# Redesigning a nanobody against a bacterial CBS domain-containing protein

The target, a bacterial CBS domain-containing protein: MLVENVMTPKEKLIVISPMSTVREALKLMKEHKVRSVIVDKNTEDGAYGLLTFKNILQSIVAEDGDIDLLNVYDIATTPAFSVSAKLDVKYAAKMMVQNSIKRLLVIDNNELYGILTMTDIIGILMDSVE

The starting nanobody, numbered sequentially along its chain: QVQLQESGGGLVQPGGSLRLSCAASGTLSNRYVVGWYRQAPGKERELVASIIGGNTLKYAESVEGRFTISRDNVKNTLYLQMNSLKPEDTAMYYCRDVKSFSWGQGTQVTVSS

Predicted structure:
Amino acid sequence: MLVENVMTPKEKLIVISPMSTVREALKLMKEHKVRSVIVDKNTEDGAYGLLTFKNILQSIVAEDGDIDLLNVYDIATTPAFSVSAKLDVKYAAKMMVQNSIKRLLVIDNNELYGILTMTDIIGILMDSVE
Amino acid sequence: QVQLQESGGGLVQPGGSLRLSCAASGTLSNRYVVGWYRQAPGKERELVASIIGGNTLKYAESVEGRFTISRDNVKNTLYLQMNSLKPEDTAMYYCRDVKSFSWGQGTQVTVSS
């Protein structure tokens, strides 16, 4: 089973500029009821990032970060961990476990295709049980 | 940066309909969220409807089934068809491309008997 068959496609992903404030990111996450957003590339040769509740918890709540003064690029994970859309899901799962990460961007040729989550993979397993 | 201009608001009776338009000076984003927001007096601006990734439609629960968001990529125009309007829909309506960091002046919708 390939990553592309399990992933959440890019058309369902919320993208934000790295230059947005953390407040803007939080509002967008609240409005669309999402726990992560894709951080767009600054340049064609740049890398996509990922902003998650973990980033926000660490930088804003635990470290008293100012959501009006910090930009997304200050706290997001860039580059985000990524895999090819053509990878077997088994190897993506191994990467998640080995790196203690819950989300992988799906990128081929520096183009975003989607996101793969542990919930996506576990959901497939759960659907297979009777 | 794309400039956005809202139009189509007005005074309408409960149960009526309006179609809002948002003309963009350039290409509306296909990667960033584009959508309609509204702000009633004394309240924060809230999301009404959005198009995610150029394709996926999302609605606030308060308007689902009554409002329809759409876009015309040839005209670079975002639309909001508002049916079965209620007094609580009274607000200033704004369109936004999340890529943009500024807001326009909006268009007023007033639903009153």
């Amino acid at each position: 089973m390939l990553v592309e068959n399990v992933m959440t496609p890019k058309e369902k992903l919320i993208v934000i500029s790295p230059m947005s404030t953390v407040r803007e990111a939080l509002k967008l996450m609240k409005e669309h009821k999402v726990r992560s957003v894709i951080v767009d590339k600054n340049t064609e040769d740049g890398a996509y990032g990922l902003l998650t509740f973990k980033n926000i918890l660490q930088s804003i709540v635990a470290e008293d970060g100012d959501i009006d003064l910090l930009n997304v690029y200050d706290i997001a994970t860039t580059p985000a961990f990524s895999v090819s859309a053509k990878l077997d899901v088994k190897y993506a799962a191994k990467m998640m476990v080995q790196n203690s990460i819950k989300r992988l961007l799906v990128i081929d040729n520096n183009e975003l295709y989607g996101i793969l989550t542990m919930t996506d993979i576990i959901g497939i397993l759960m659907d297979s049980v009777e | 940066q794309v400039q956005l201009q809202e139009s189509g608001g007005g005074l309408v009776q409960p149960g009526g309909s309006l179609r809002l338009s948002c003309a963009a000076s350039g290409t509306l984003s296909n990667r960033y969220v584009v959508g309609w927001y509204r702000q009633a007096p004394g309240k924060e601006r809230e999301l009404v409807a959005s198009i995610i990734g150029g394709n996926t439609l999302k609605y606030a629960e308060s308007v689902e089934g009554r409002f329809t968001i759409s876009r015309d990529n040839v005209k670079n125009t975002l639309y909001l068809q508002m049916n079965s309007l209620k007094p609580e829909d009274t607000a200033m309506y704004y369109c936004r491309d999340v890529k943009s960091f500024s807001w326009g002046q909006g268009t007023q919708v007033t639903v009153s008997s």

All structures and outcomes here are computed predictions, and none has been confirmed by experiment.

## Round 1

With p.Gly53Asn + p.Phe101Asn, the modelled interface improved, giving a new lead. In CDR2, Gly53 had only grazed the target's Glu11, whereas asparagine rested against it and hydrogen-bonded to the Lys10 backbone. In CDR3, position 101 traded contact with the target's Met19 and Ser20 for a hydrogen bond to Glu24. The nanobody's Arg96 also gained a salt bridge to Glu31. Neither replacement can be credited alone.

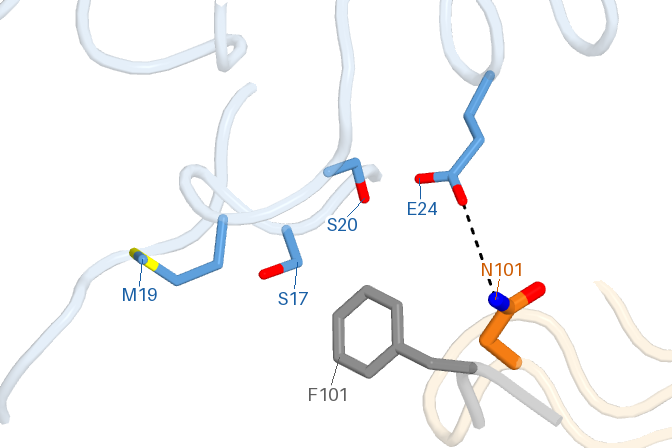
The p.Phe101Asn replacement near Ser17, Met19, Ser20 and Glu24, with the old side chain gray, the new one orange and target residues blue. The close-ups each come from a single predicted structure, whose polar contacts are dashed; a bond that most other predictions lack is treated as absent in the text.

## Round 2

The modelled interface deteriorated sharply with p.Val33Tyr. This CDR1 valine had nestled against the target's Ile14 and His32, and the variant could not be placed reliably. The ring probably needed more room than there was.

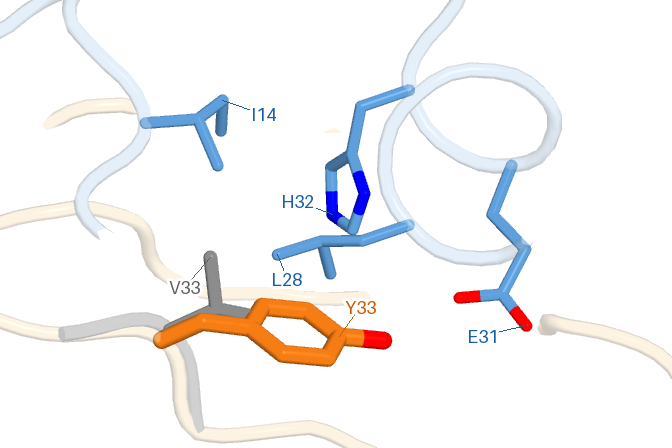
The p.Val33Tyr variant laid onto the earlier pose, near target Ile14, Leu28, Glu31 and His32.

## Round 3

Under p.Arg96Lys + p.Asn101Glu, the modelled interface deteriorated. Lysine failed to maintain arginine's salt bridge to the target's Glu31. Glutamate hydrogen-bonded to the target's Ser20 but put negative charge beside Glu24, asparagine's former partner. Either could have hurt.

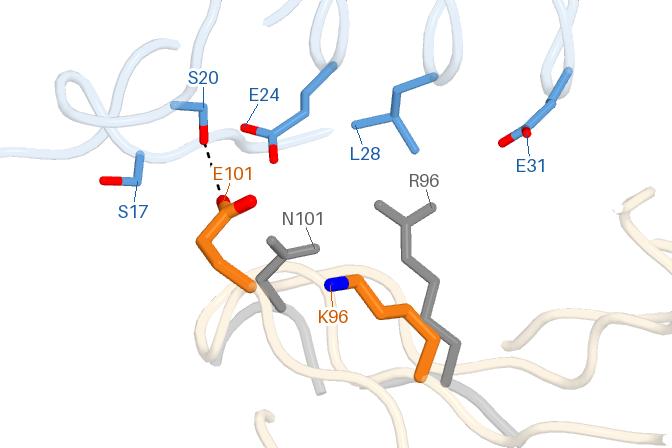
The p.Arg96Lys + p.Asn101Glu pair near target Ser17, Ser20, Glu24, Leu28 and Glu31.

## Round 4

After p.Tyr32Phe, the modelled interface deteriorated severely, leaving no trustworthy arrangement. In CDR1, Tyr32 had lain against the target's Val15, Ile16, Ser17 and Asp40, hydrogen-bonding to the last. Phenylalanine lacks only the hydroxyl, so that bond presumably mattered greatly.

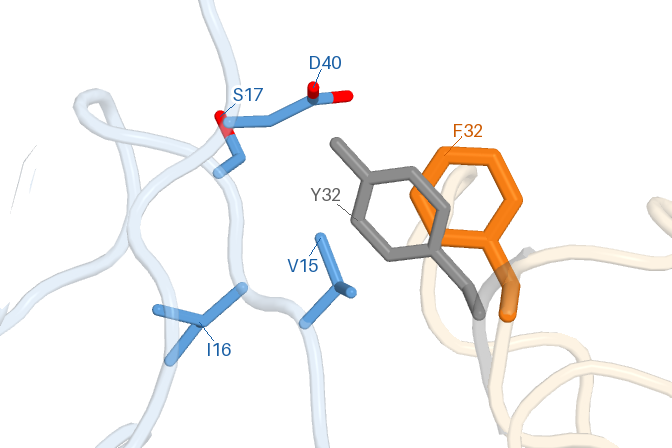
The p.Tyr32Phe variant laid onto the earlier pose, near target Val15, Ile16, Ser17 and Asp40.

## Round 5

With p.Tyr32Trp, the modelled interface again deteriorated steeply, and placement was uncertain. Tryptophan can donate a hydrogen bond, but from a different point on a larger ring, which probably could not reproduce tyrosine's link to the target's Asp40.

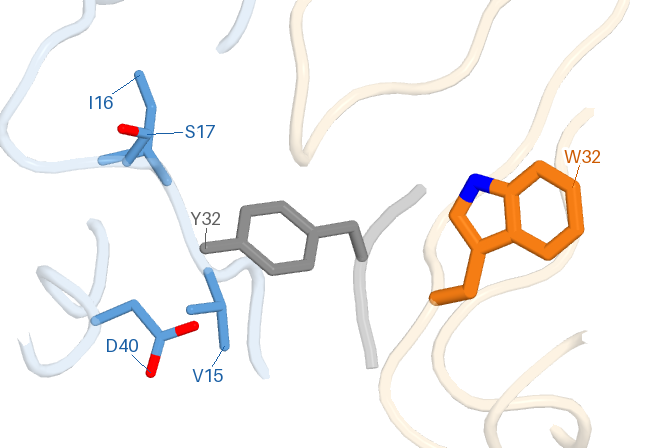
The p.Tyr32Trp replacement near target Val15, Ile16, Ser17 and Asp40.

## Round 6

The replacement p.Tyr32Leu made the modelled interface deteriorate greatly, with no dependable docking. Leucine offers neither ring nor hydroxyl. Together, these variants suggested that the site needs tyrosine's particular shape and hydrogen bond.

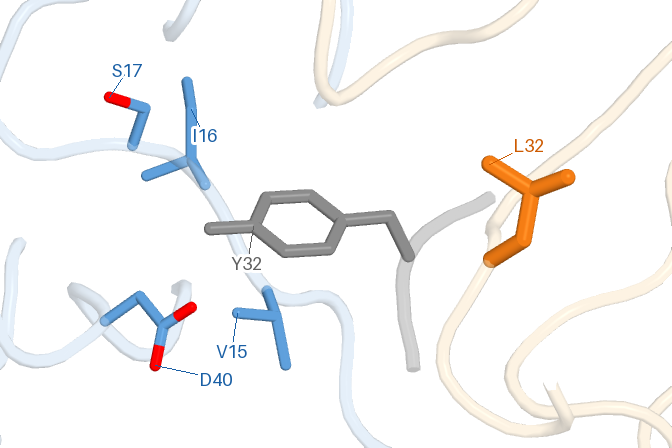
The p.Tyr32Leu variant laid onto the earlier pose, near target Val15, Ile16, Ser17 and Asp40.

## Round 7

On p.Thr56Val, the modelled interface deteriorated sharply. This CDR2 threonine had hydrogen-bonded to the backbone of the target's Glu11, and the variant found no reliable position. Valine is similar in size, so bulk without the polar group may have been the problem.

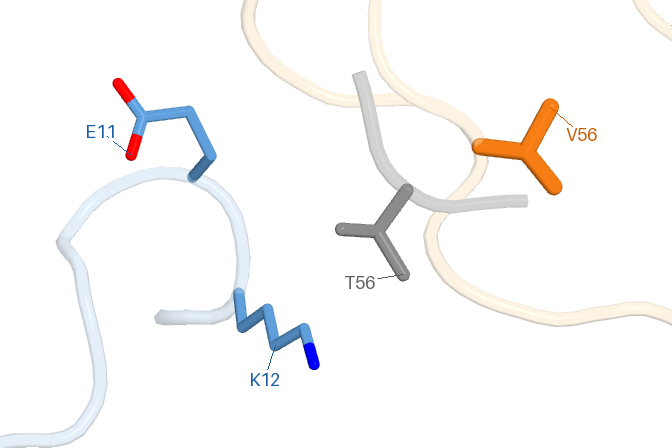
The p.Thr56Val replacement near target Glu11 and Lys12.

## Round 8

The modelled interface also deteriorated severely with p.Thr56Arg, and the arrangement was unresolved. Arginine might have paired with the target's Glu11, but it is long, and the positive Lys12 is next door. Crowding or repulsion could have been responsible.

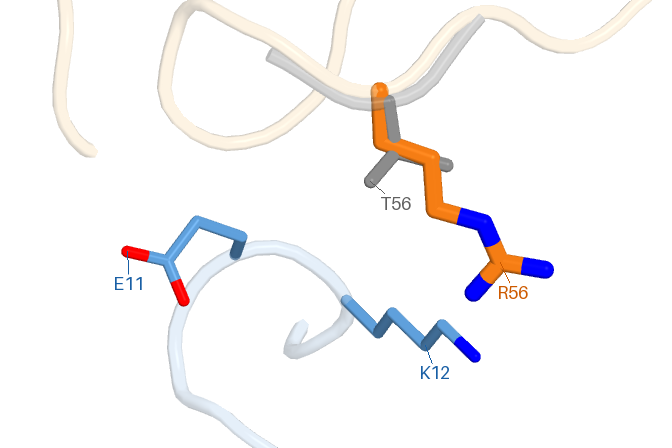
The p.Thr56Arg variant laid onto the earlier pose, near target Glu11 and Lys12.

## Round 9

With p.Thr56Gly, the modelled interface improved, and this became the current lead. Glycine merely brushed the target's Glu11, so threonine's hydrogen bond was dispensable. The nanobody's Ile52 gained contact with Glu11, and Arg31 with Val15 and Asp40. Meanwhile, Asn53 left Glu11, and Lys58 lost its hydrogen bond to the target's His32 backbone. Removing the side chain perhaps let the loop settle more comfortably.

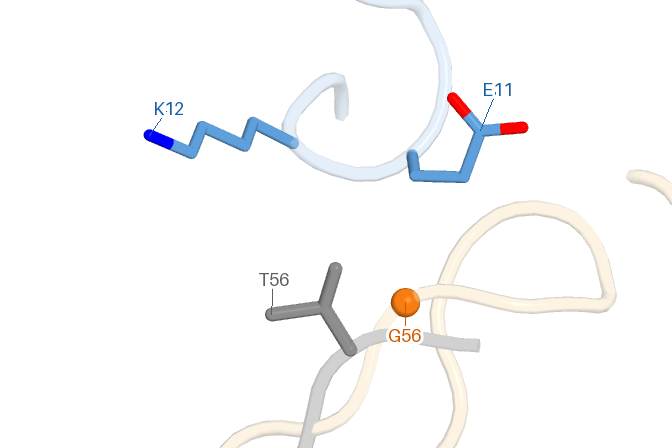
The p.Thr56Gly replacement near target Glu11 and Lys12.

## Round 10

Following p.Ile52Val, the modelled interface deteriorated. This CDR2 isoleucine had spanned the target's Glu11, Ile14 and His32, while valine reached only Ile14. The extra carbon apparently helped fill the space.

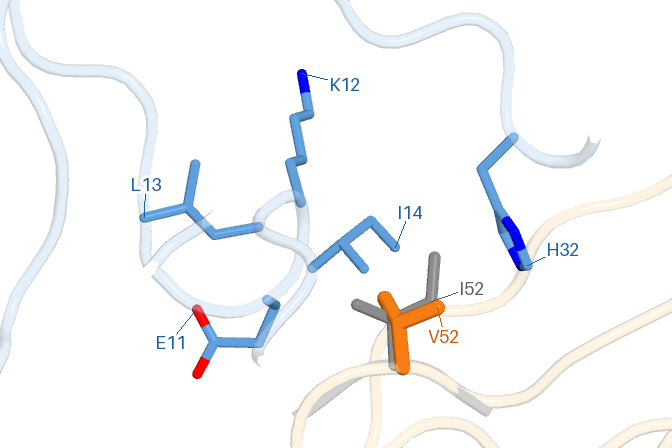
The p.Ile52Val replacement near target Glu11, Lys12, Leu13, Ile14 and His32.

## Round 11

The replacement p.Ser50Pro caused the modelled interface to deteriorate drastically, with no credible placement. Ser50, in CDR2, had hydrogen-bonded to the target's His32. Proline cannot donate such a bond and may also have distorted the backbone.

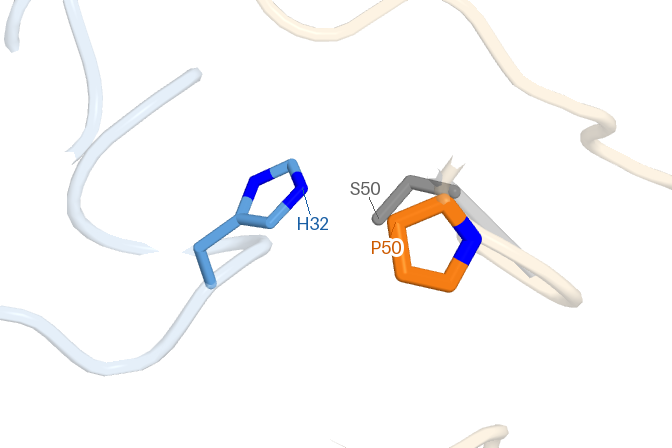
The p.Ser50Pro variant laid onto the earlier pose, near target His32.

## Round 12

The modelled interface improved with p.Lys58Phe, which was carried forward. Both side chains at this CDR2 position leaned on the target's His32, and the nanobody's Ile52 lost contact with Glu11. The contacts alone did not explain the gain, though an aromatic ring may suit histidine better than a flexible, charged chain.

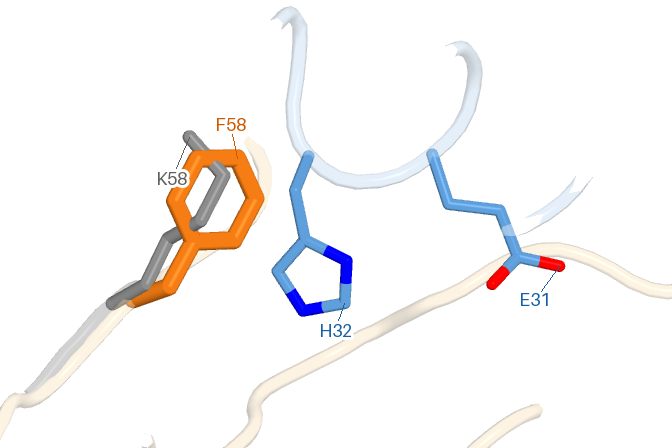
The p.Lys58Phe replacement near target Glu31 and His32.

## Round 13

Under p.Asn55Gly, the modelled interface improved, and the current lead changed again. This CDR2 asparagine had touched the target's Glu11, whereas glycine made no lasting contact. The nanobody's Ile52 shifted from His32 to Glu11 and Lys12, Asn53 reached Val15, and Arg31 stopped resting on Val15 and Asp40. The benefit was probably indirect, through the loop's shape.

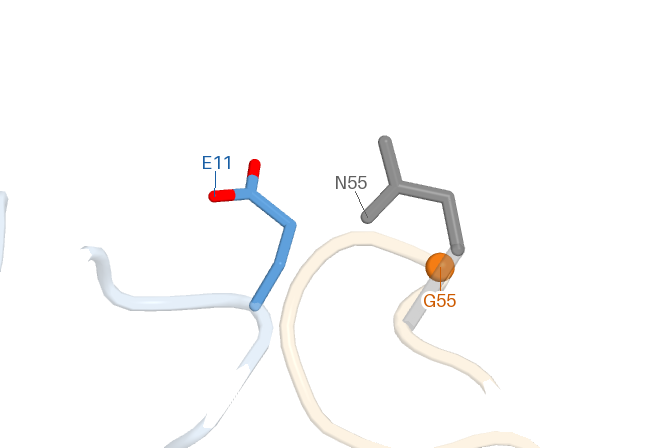
The p.Asn55Gly replacement near target Glu11.

## Round 14

With p.Gly56Leu, the modelled interface deteriorated steeply. Where glycine had skimmed the target's Glu11, leucine pressed against Lys12. The nanobody's Ile52 swapped Glu11 and Lys12 for His32, while Asn53 left Val15, touched Glu11 and hydrogen-bonded to the Leu13 backbone. Despite these new contacts, the bulk seemed to push the loop into a poorer fit, consistent with the valine and arginine results.

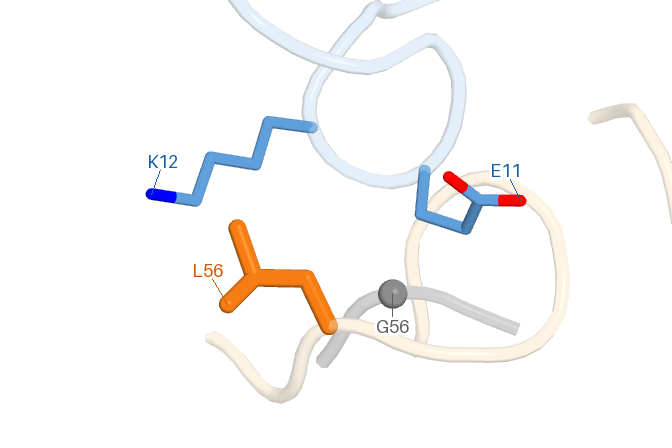
The p.Gly56Leu replacement near target Glu11 and Lys12.

## Round 15

The modelled interface deteriorated after p.Asn101Leu. By now, asparagine had only a faint contact with the target's Glu24. Leucine held none steadily, and the salt bridge from the nanobody's Arg96 to Glu31 vanished. A neutral polar residue may help position CDR3 beside these acidic residues.

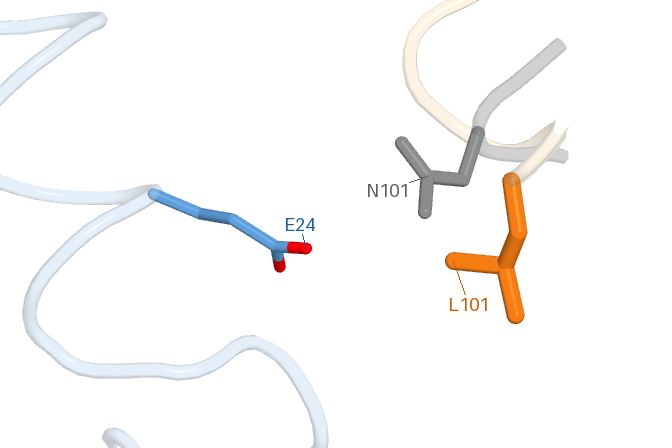
The p.Asn101Leu replacement near target Glu24.

## Round 16

With p.Arg31Ser, the modelled interface was essentially unchanged, and the current lead stayed. This CDR1 arginine had formed a salt bridge with the target's Asp40, while serine just grazed Val15. The bridge apparently contributed little.

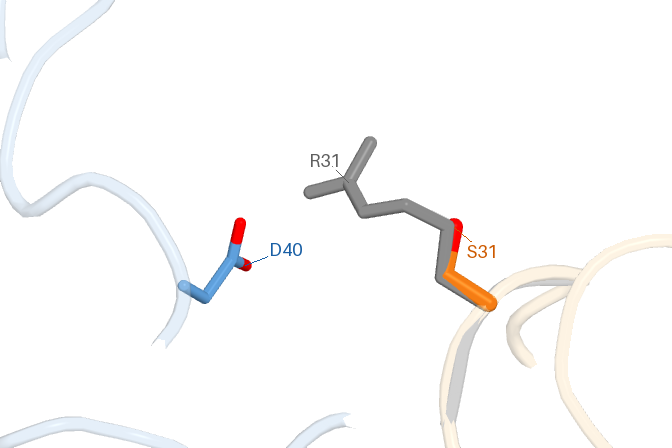
The p.Arg31Ser replacement near target Asp40.

## Round 17

On p.Ser50Lys, the modelled interface deteriorated severely, and the nanobody could not be positioned with confidence. A long, charged chain replaced serine's short hydrogen-bonding link to the target's His32. As with proline, the likely cost was a lost bond and a poor fit.

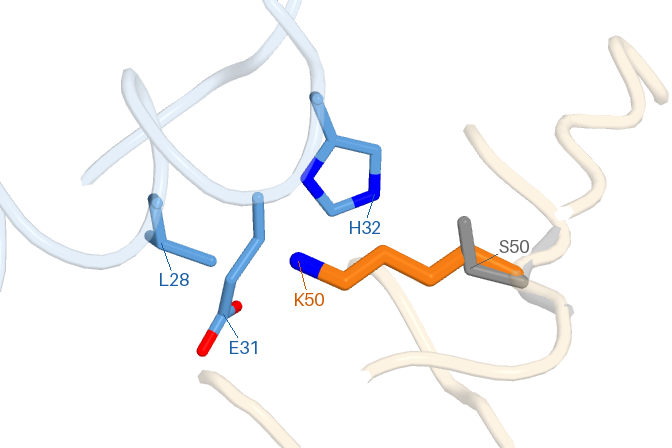
The p.Ser50Lys variant laid onto the earlier pose, near target Leu28, Glu31 and His32.

## Round 18

The replacement p.Val33Lys made the modelled interface deteriorate sharply, leaving the docking uncertain. Like tyrosine, lysine is longer and more polar than valine, and probably did not suit the snug space against the target's Ile14 and His32.

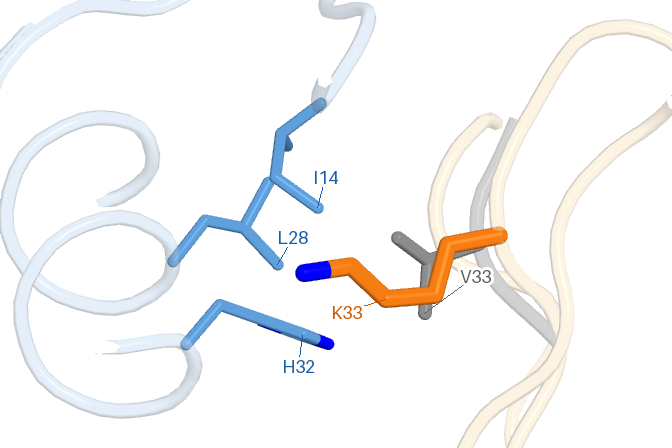
The p.Val33Lys variant laid onto the earlier pose, near target Ile14, Leu28 and His32.

## What this target wants from a binder

The best design came from round 13 and carried p.Gly53Asn + p.Asn55Gly + p.Thr56Gly + p.Lys58Phe + p.Phe101Asn. Its interface was confidently predicted and far better than the starting one.

Its sequence: QVQLQESGGGLVQPGGSLRLSCAASGTLSNRYVVGWYRQAPGKERELVASIINGGGLFYAESVEGRFTISRDNVKNTLYLQMNSLKPEDTAMYYCRDVKSNSWGQGTQVTVSS

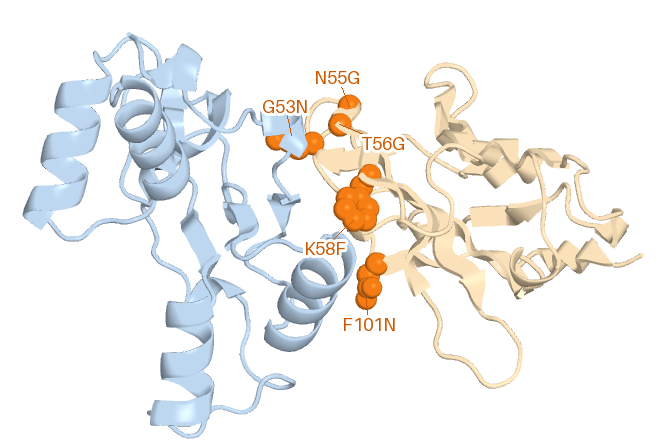
The final complex, with the target pale blue, the nanobody pale orange and side chains that differ from the start as orange spheres.

The predictions favor a binder with Tyr32 hydrogen-bonded to the target's Asp40, a compact hydrophobic Val33 against Ile14 and His32, and a small, polar Ser50 bonded to His32. They also prefer isoleucine's reach at binder position 52, an aromatic ring at 58, and glycines at 55 and 56.

Asn53 at the target's Lys10 backbone, Asn101 near Glu24 and Arg96 paired with Glu31 belong to the favored pattern, though the evidence is less direct. The nanobody's Tyr37, Leu47 and Val98 also met the helix bearing Leu28, Glu31 and His32, but were never varied.

The predictions argue against replacing the binder's Tyr32, enlarging position 33, disturbing Ser50, or putting bulky or hydrophobic side chains at 56, and more tentatively against negative charge beside the target's Glu24. The binder's Arg31, despite its salt bridge, appears replaceable.